# Substitutions at a nanobody interface with an AbiEi antitoxin domain

The target is the AbiEi antitoxin C-terminal domain-containing protein of Rhodococcus sp. NCIMB 12038.

Target sequence: MLPTVYSLEEPDTYDRCAAVSAWRPAAVLSRRTAAWLYGWLPEPTVVEATIPRGHRVTPPDWLRLYRRDLAPHSVSTVTLLPAVSPAQALFDCAVVMPERDVASLVDAELNRSVEPDEFRDLCLTHRGRHGTPTAQRLLRHASLRGVGTRARTRPRAQPSRIRTRAQPADEIIAAVRKRRRSRRPK

Starting nanobody, numbered sequentially along the chain: QVQLQESGGGLVQAGGSLRLSCAASGSISKIIITGWYRQAPGKEREFVAGIYRWGFINYADSVKGRFTISRDNAKNTVYLQMNSLKPEDTAVYYCAVLLRPVAGGPPPPPEDMDYWGQGTQVTVSS

Computed backbone of the complex, before any changes:
């Protein structure tokens, strides 16, 4: 069976991420979705993104929106999609995931793909908020377990230069909507 | 797993044109980026042109205005139209694809690409 010329096949998670960016240019892929984009976690079932405070919207059931203001340094790009930086992504995971599940992730990525000073600064900036004590504890454990400094490695997905993306997102949004309404490919 | 088959290379006089094709088969639904890279003798493989799943296109500065990348989704084929060819365009041209998200701006370095074609020789004589 062949797809039609003017539509994408079934949208995958990456297509859904692109649709979020097209729908809201200010939206920033976050949390477990960003961790997946960086290759740390398995593919999520729900796309998670951050939008600026002050706008109400009802997202579809595959999208979770979090209203927060991100520092410019906490925004990066993965394959043209706005996403939180590796440090912010790791911090978010430490805040939202059970400590048992996230401890090995923090240990593996701190001093590899994530600068410890950036992670520490996030803990300080979010002092007193839910989840920050867990992130601080995990940072402390990773520091104490390091016999000598670990060799720094490049992350699989490094923070990219900010890139201008023209109309591709609009085309993806249209293709996603069309595939949900159009005939199946041959 | 993705298989890539390049075609369209050959010998051409300076100022001439060639059209390269890259036909993709296998697990092609996951392709995020299809790119053309080239390697002249004694040189490193370098980016030429790329097309992203959503139609974003970028070119190496050395080929802007002369080369055009395009895609036919029905045939799962990406093309490189090369016009105003110069002797310095002589190289083996490779098609490559990336199937997973990666950080970093365009273009992806050759090391990030997941699958490569066998290459097609382009020779531009004076």
């Amino acid at each position: 069976m062949l797809p039609t010329v003017y539509s994408l096949e079934e949208p995958d998670t990456y297509d859904r991420c692109a649709a979020v960016s097209a729908w809201r240019p200010a939206a920033v892929l976050s949390r477990r979705t960003a961790a997946w984009l960086y290759g740390w976690l398995p593919e999520p079932t729900v796309v998670e993104a951050t939008i600026p405070r002050g706008h109400r919207v009802t997202p579809p059931d595959w999208l979770r929106l979090y209203r927060r203001d991100l520092a410019p340094h906490s925004v990066s790009t993965v394959t043209l999609l706005p996403a939180v930086s590796p440090a912010q992504a790791l911090f978010d995971c430490a805040v939202v995931m059970p400590e048992r599940d996230v401890a090995s992730l923090v240990d593996a990525e701190l001093n590899r793909s994530v600068e410890p000073d950036e992670f520490r600064d996030l803990c300080l900036t979010h002092r007193g908020r839910h989840g920050t004590p867990t992130a601080q504890r995990l940072l402390r454990h990773a520091s104490l377990r390091g016999v000598g400094t670990r060799a720094r490695t490049r992350p699989r997905a490094q923070p990219s230069r900010i890139r201008t993306r023209a109309q591709p997102a609009d085309e993806i949004i249209a293709a996603v909507r069309k595939r949900r309404r159009s005939r199946r490919p041959k | 797993q993705v298989q890539l088959q390049e075609s369209g290379g050959g010998l051409v006089q300076a100022g001439g044109s060639l059209r390269l094709s890259c036909a993709a088969s296998g697990s092609i639904s996951k392709i995020i980026i299809t790119g053309w890279y080239r390697q002249a003798p004694g040189k490193e493989r370098e980016f030429v042109a790329g097309i992203y799943r959503w139609g974003f296109i970028n070119y190496a500065d050395s080929v802007k205005g002369r080369f055009t990348i395009s895609r036919d989704n029905a045939k799962n084929t990406v093309y490189l139209q090369m016009n105003s060819l110069k002797p310095e365009d002589t190289a083996v041209y490779y098609c490559a694809v990336l199937l997973r998200p990666v950080a970093g701006g365009p273009p992806p370095p050759p090391e990030d690409m997941d699958y490569w074609g066998q290459g097609t020789q382009v020779t531009v004589s004076s």

All structures and outcomes described here are computational predictions rather than experimental measurements.

## CDR2 and its neighboring loops

The first mutant introduces Tyr52Asn and Gly104Ser into the starting nanobody, the initial template. Tyr52, in CDR2, rests on target Leu80, while Gly104, in CDR3, grazes target Thr77, Thr79 and Ser160. Predicted binding deteriorates, and the template is kept. No reliable pose emerges. A small amide may cover leucine less well than an aromatic ring does, although the serine could also be responsible.

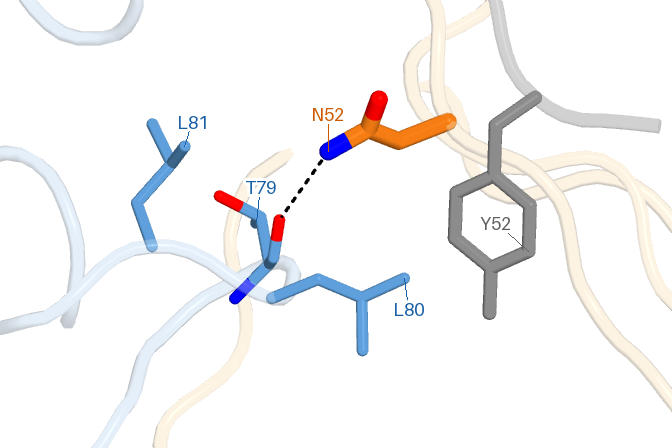
Tyr52Asn beside target Thr79, Leu80 and Leu81, with the old side chain in gray, the new one in orange and target residues in blue. Each close-up shows one of several predicted models, with close polar atoms joined by dashes; a bond that most other predictions lack is treated as absent in the text.

The next mutant combines Trp54Phe, Val102Pro and Ala103Gly. Trp54 packs against target Tyr14 and Ile172, Val102 forms a main-chain hydrogen bond with target Thr79, and Ala103 lightly touches the target around Tyr38 and Thr77. Under these substitutions, computed affinity goes down, so none is retained. The binder's placement becomes uncertain. Proline lacks an amide hydrogen and could disturb the backbone pairing, but its effect is not isolated.

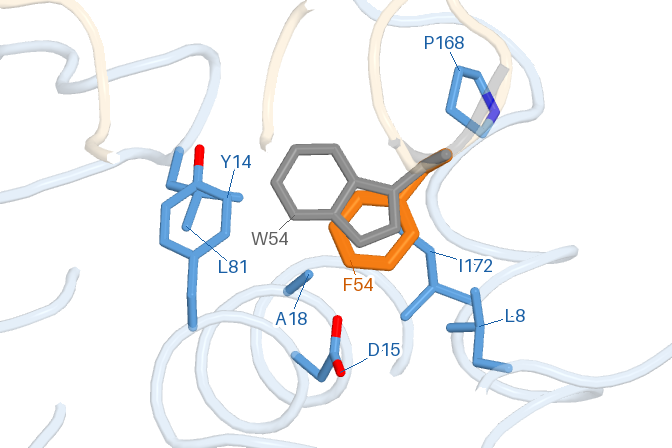
Trp54Phe near target Tyr14, Ala18 and Ile172, with the mutant superimposed on the template's pose.

Ile32Val and Phe56Tyr alter a CDR1 residue lying against target Tyr14 and a CDR2 residue lying against target Leu80. The pair is predicted to compromise affinity severely and is discarded. With no dependable pose, either the lost methyl group or the added hydroxyl could be what upsets these hydrophobic contacts.

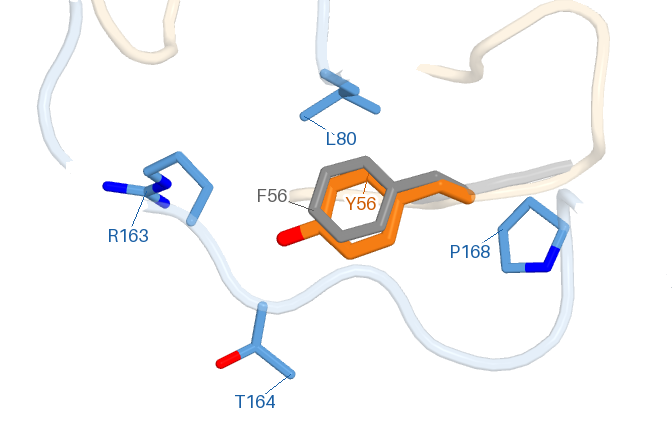
Phe56Tyr near target Leu80, Arg163 and Pro168, with the mutant overlaid on the template's pose.

Trp54Met replaces the ring that meets target Tyr14 and Ile172, and Asp112Ser changes a CDR3 residue with no stable target contact. The computed verdict is improved binding, and this mutant becomes the template. The binder shifts, with Met54 keeping Tyr14 but leaving Ile172, and Ser112 still making no lasting contact. A flexible hydrophobic chain may let CDR2 settle more comfortably, though removal of the negative charge may also contribute.

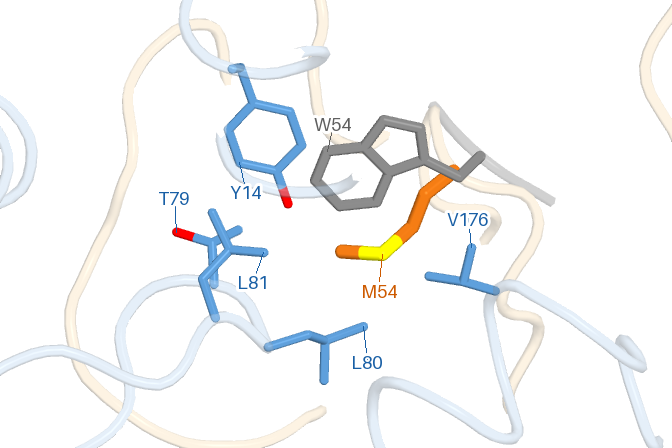
Trp54Met among target Tyr14, Leu80 and Leu81, with the previous binder superimposed on the new pose.

## The CDR1 edge of the interface

Ser29Gly and Phe56Ile are introduced together. Ser29, in CDR1, brushes target Asp12, and Phe56 packs against target Leu80. The binder bearing both is expected to engage the target more tightly than the template does, and replaces it. In an altered pose, Gly29 has no persistent contact, while Ile56 keeps Leu80 and reaches target Glu171. Binder Arg53 loses its packing against target Tyr14, and binder Gly104 loses a main-chain bond to target Thr77. These mixed changes do not readily explain the gain.

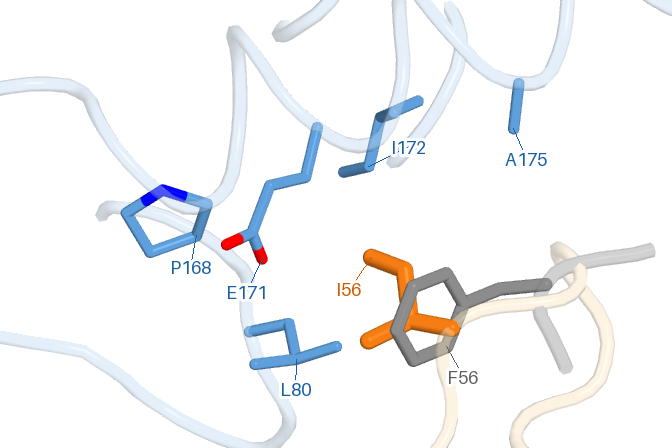
Phe56Ile with target Leu80, Glu171, Ile172 and Ala175.

Lys30Asn changes a CDR1 residue that has no consistent contact with the target. The predicted result is, in short, much worse, and lysine stays. No credible pose is obtained, and direct contacts offer no explanation. The lysine may support the loop's shape or provide long-range attraction to acidic target residues such as Asp12.

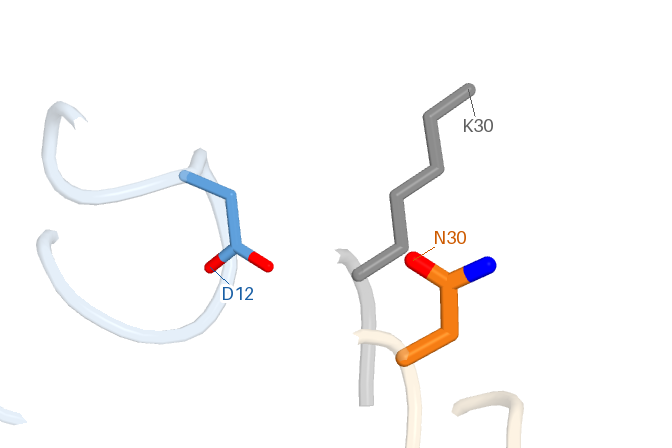
Lys30Asn near target Asp12.

Ile33Arg places a long, charged side chain where isoleucine only skims target Thr79. For this mutant, predicted binding deteriorates, leaving the template unchanged. The binder moves, and Arg33 finds no steady partner. The position may be poorly suited to bulk or to an unpaired charge.

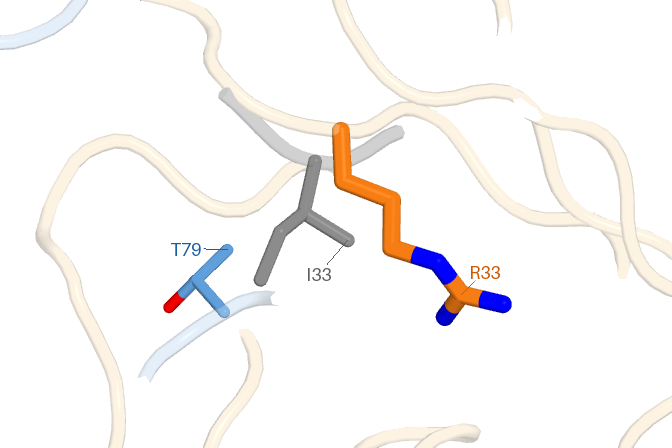
Ile33Arg beside target Thr79.

Ile33Val shortens the same residue, again starting from the slight contact with target Thr79. Under this substitution, computed affinity goes up, and valine enters the template. Val33 touches Thr79 just as lightly, so contacts do not account for the gain. Taken with the arginine result, it suggests that a compact nonpolar residue fits the local nanobody structure better.

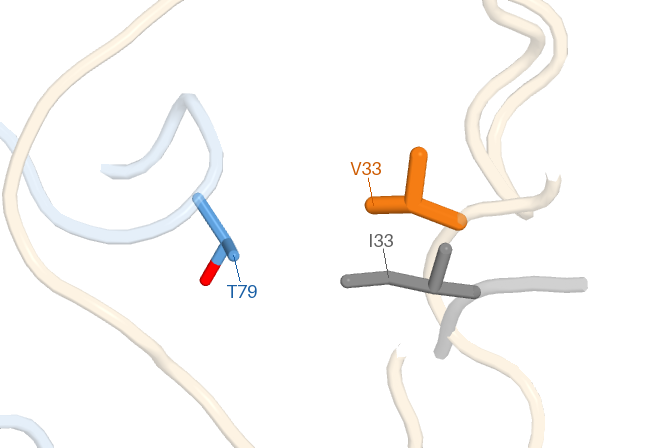
Ile33Val beside target Thr79.

## The CDR3 tip and the flanking hydrophobic contacts

The following mutant carries Ile56Phe, Ala103Trp and Pro108Leu. In the template, Ile56 contacts target Leu80 and Ala175, Ala103 sits against target Tyr38, and Pro108 has no regular partner. The combination is predicted to boost affinity and becomes the template.

The pose adjusts, and Trp103 packs against target Tyr38, Pro86, Ser113 and Gln158. It also hydrogen-bonds to target Ser76 and forms a backbone-mediated bond with Gln158. The restored Phe56 rests on Leu80, Leu108 remains without stable contacts, and binder Met54 gains target Leu81. Tryptophan is a plausible source of the gain, since its broad ring and polar NH suit a mixed nonpolar and polar surface, but it is not tested alone.

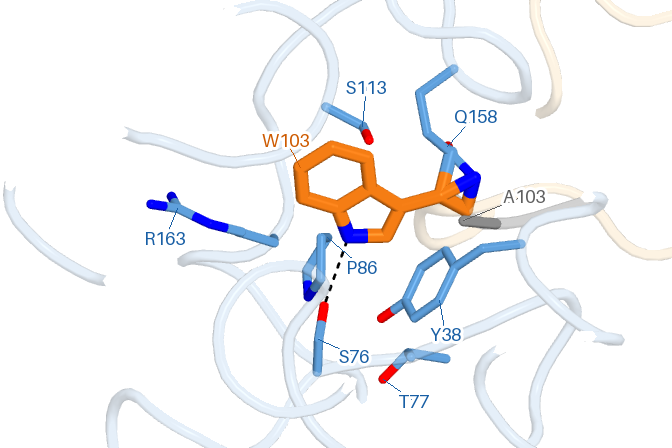
Ala103Trp among target Tyr38, Ser76, Pro86, Ser113 and Gln158.

Gly29Asp and Ile32Met both fall in CDR1, where Gly29 now grazes target Asp12 and Ile32 packs against target Tyr14 and Thr79. The computed verdict is greatly reduced binding, and neither is carried forward. The mutant cannot be placed with confidence. The new aspartate could repel Asp12, or methionine could fit less snugly than the branched isoleucine.

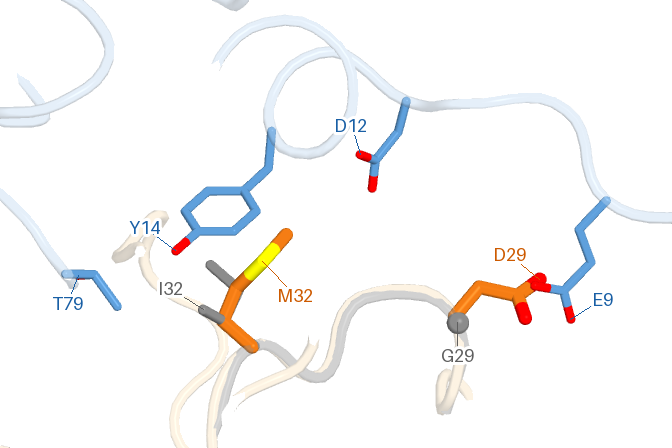
Ile32Met and Gly29Asp near target Glu9, Asp12, Tyr14 and Thr79, with the mutant overlaid on the template's pose.

Met54Phe is paired with Trp103Leu. Met54 lies against target Tyr14, Ala18, Leu80 and Leu81, while Trp103 makes the packing contacts and hydrogen bonds around target Tyr38 and Ser76. This binder is expected to engage the target less tightly than the template does and is set aside. In the shifted pose, Phe54 keeps Tyr14 and Ala18 but trades the leucines for target Asp15, Ile172, Val176 and Arg179. Leu103 retains only Tyr38. The broader reach of Phe54 apparently does not make up for the contacts lost at the two positions.

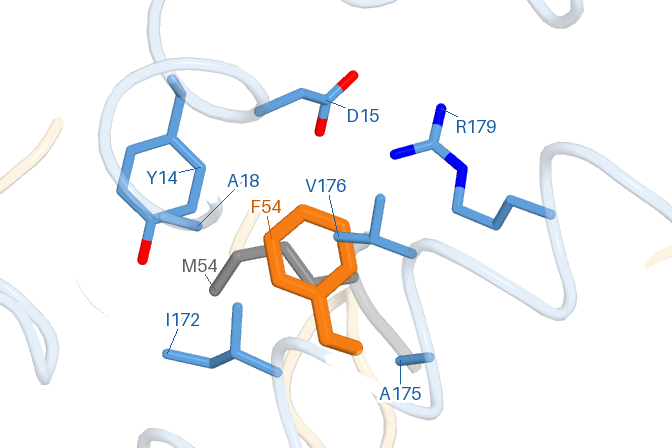
Met54Phe among target Tyr14, Asp15, Ala18, Ile172, Val176 and Arg179.

## The CDR2 face at target Asp15 and Leu80

Tyr52Phe, Arg53His and Pro101Arg are made at once. Tyr52 covers target Thr79 and Leu80, and Pro101, in CDR3, packs against target Trp36 and Leu37. Arg53 forms salt bridges with target Asp12 and Asp15 and again leans on target Tyr14. The prediction is, in brief, far worse, and the template stands. No trustworthy pose results. Histidine is shorter than arginine and mostly uncharged, and an arginine at 101 brings charge to a hydrophobic patch, so several causes are plausible.

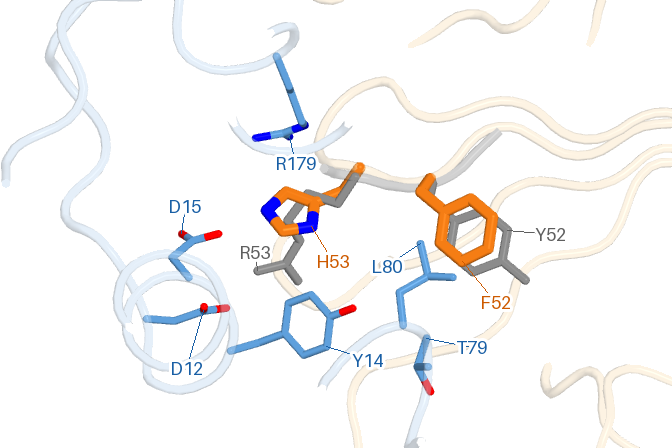
Arg53His and Tyr52Phe near target Asp12, Tyr14, Asp15, Thr79 and Leu80, with the mutant superimposed on the template's pose.

Tyr52Leu and Gly104Leu replace the ring over target Thr79 and Leu80 and the glycine whose main chain now bonds to that of target Thr77. Predicted binding deteriorates sharply, and the pair is dropped. The binding mode is unresolved. A side chain at 104 might hinder the close approach of the backbones, but its effect cannot be separated from the loss of tyrosine.

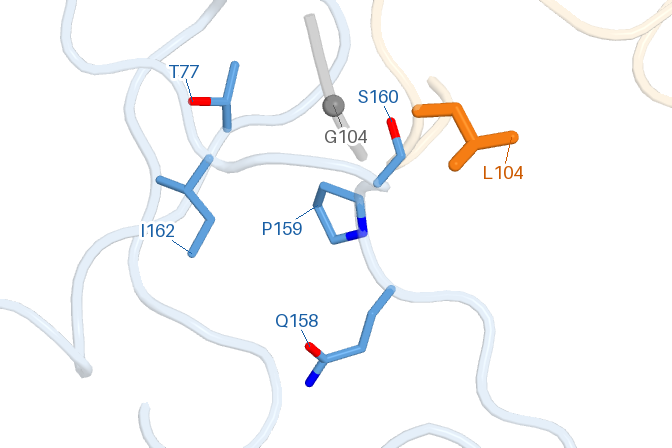
Gly104Leu near target Thr77, Gln158, Ser160 and Ile162.

Tyr52Leu is then made alone, removing the same ring from target Thr79 and Leu80. Under this substitution, computed affinity falls steeply, so tyrosine is retained. Leu52 keeps only Leu80, and the binder shifts so that its Gly104 forms main-chain bonds with Thr79 and Leu80. The tyrosine ring probably helps position the binder on this target loop. This substitution alone suffices for a large loss, so the preceding mutant reveals little about position 104.

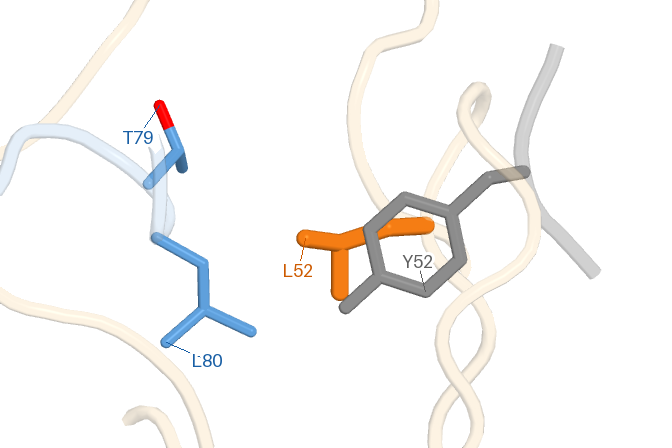
Tyr52Leu beside target Thr79 and Leu80.

Arg53Asp reverses the charge of the residue that pairs with target Asp12 and Asp15 and packs against target Tyr14. It is predicted to compromise affinity heavily and is not adopted. Asp53 lies close to the like-charged Asp15 and makes a backbone-mediated hydrogen bond with target Arg179. As the pose changes, binder Lys30 pairs with Asp15, binder Pro101 reaches Tyr14, and binder Met54 loses target Ala18. Exchanging the arginine's salt bridges for repulsion is the likely cause, and the new contacts do not appear to compensate.

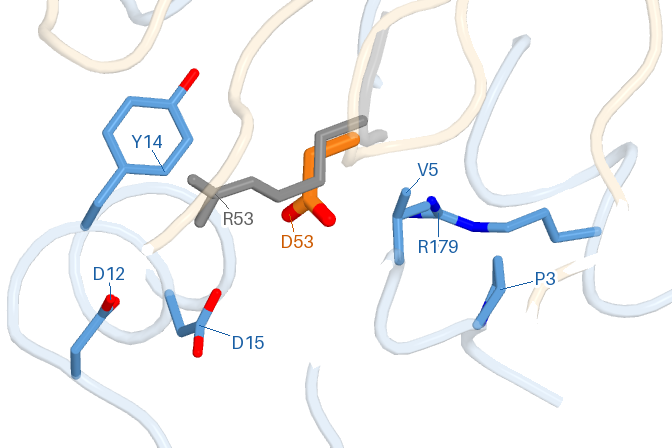
Arg53Asp near target Asp12, Tyr14, Asp15 and Arg179.

Another mutant combines Ile32Val, Met54Val and Gly55Glu. Ile32 contacts target Tyr14 and Thr79, Met54 spans target Tyr14, Ala18, Leu80 and Leu81, and Gly55 has no stable partner. The computed verdict is much reduced binding, and the template is kept. The binder moves, with Val32 preserving both partners and Val54 losing Ala18 and Leu81 while gaining target Val176. Glu55 makes a backbone-mediated bond with target Arg179, and binder Gly104 loses its bond to target Thr77. Valine may be too short at 54, or glutamate may strain the CDR2 turn.

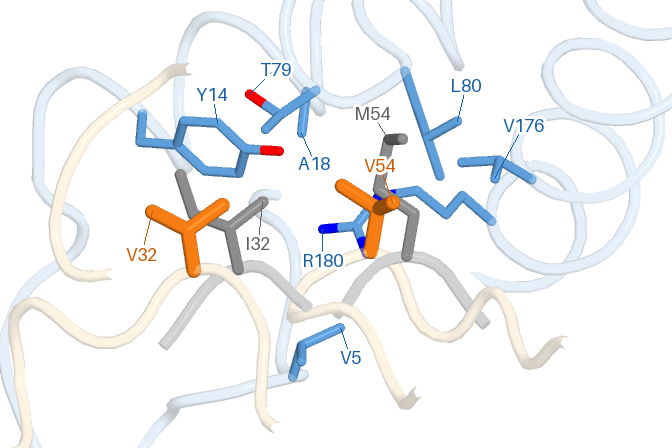
Met54Val and Ile32Val among target Tyr14, Ala18, Thr79, Leu80 and Val176.

## What the target asks of a binder

The best design is the template established by Ile56Phe, Ala103Trp and Pro108Leu. Relative to the start it carries Ser29Gly, Ile33Val, Trp54Met, Ala103Trp, Pro108Leu and Asp112Ser, with position 56 back to phenylalanine. Its predicted binding is far better than the starting nanobody's, and its interface is modelled with confidence.

Final sequence: QVQLQESGGGLVQAGGSLRLSCAASGSIGKIIVTGWYRQAPGKEREFVAGIYRMGFINYADSVKGRFTISRDNAKNTVYLQMNSLKPEDTAVYYCAVLLRPVWGGPPLPPESMDYWGQGTQVTVSS

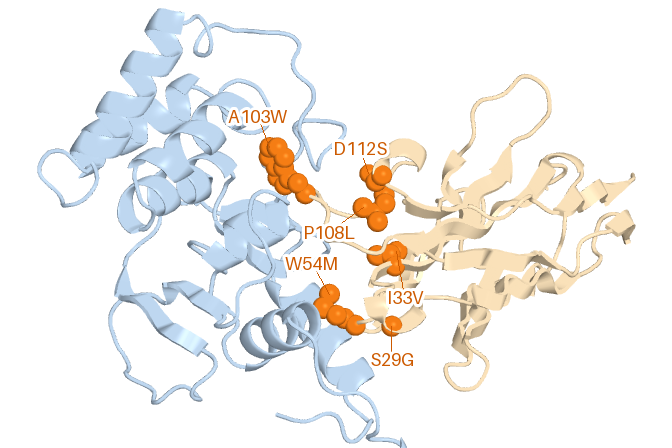
The final complex, with the target in pale blue, the binder in pale orange and side chains that differ from the start as orange spheres.

The predictions favor a binder that joins the target's Tyr14 helix to its Thr79–Leu80 loop. In CDR2, they favor tyrosine at 52 over that loop and arginine at 53 opposite target Asp12 and Asp15, each supported by a single substitution. Evidence from combined substitutions points to a flexible hydrophobic residue at 54, reaching from the helix to target Leu81, and a nonpolar residue at 56 against Leu80. In CDR1, the preferred residues are lysine at 30 and a compact valine at 33, although neither makes a substantial contact, and, less certainly, isoleucine at 32.

In CDR3, the favored arrangement places Pro101 against target Trp36 and Leu37, and Pro106 against target Leu80. The backbones of binder Val102 and Gly104 pair with target Thr79 and Thr77, respectively. Between them, a large aromatic hydrogen-bond donor at 103 appears to suit the surface around target Tyr38 and Ser76.

The predictions most clearly disfavor a negative charge at binder position 53, leucine at 52, asparagine at 30 and arginine at 33. More tentatively, they argue against an acidic residue at 29, smaller side chains at 32 or 103, and changes that could disturb the CDR3 backbone pairing.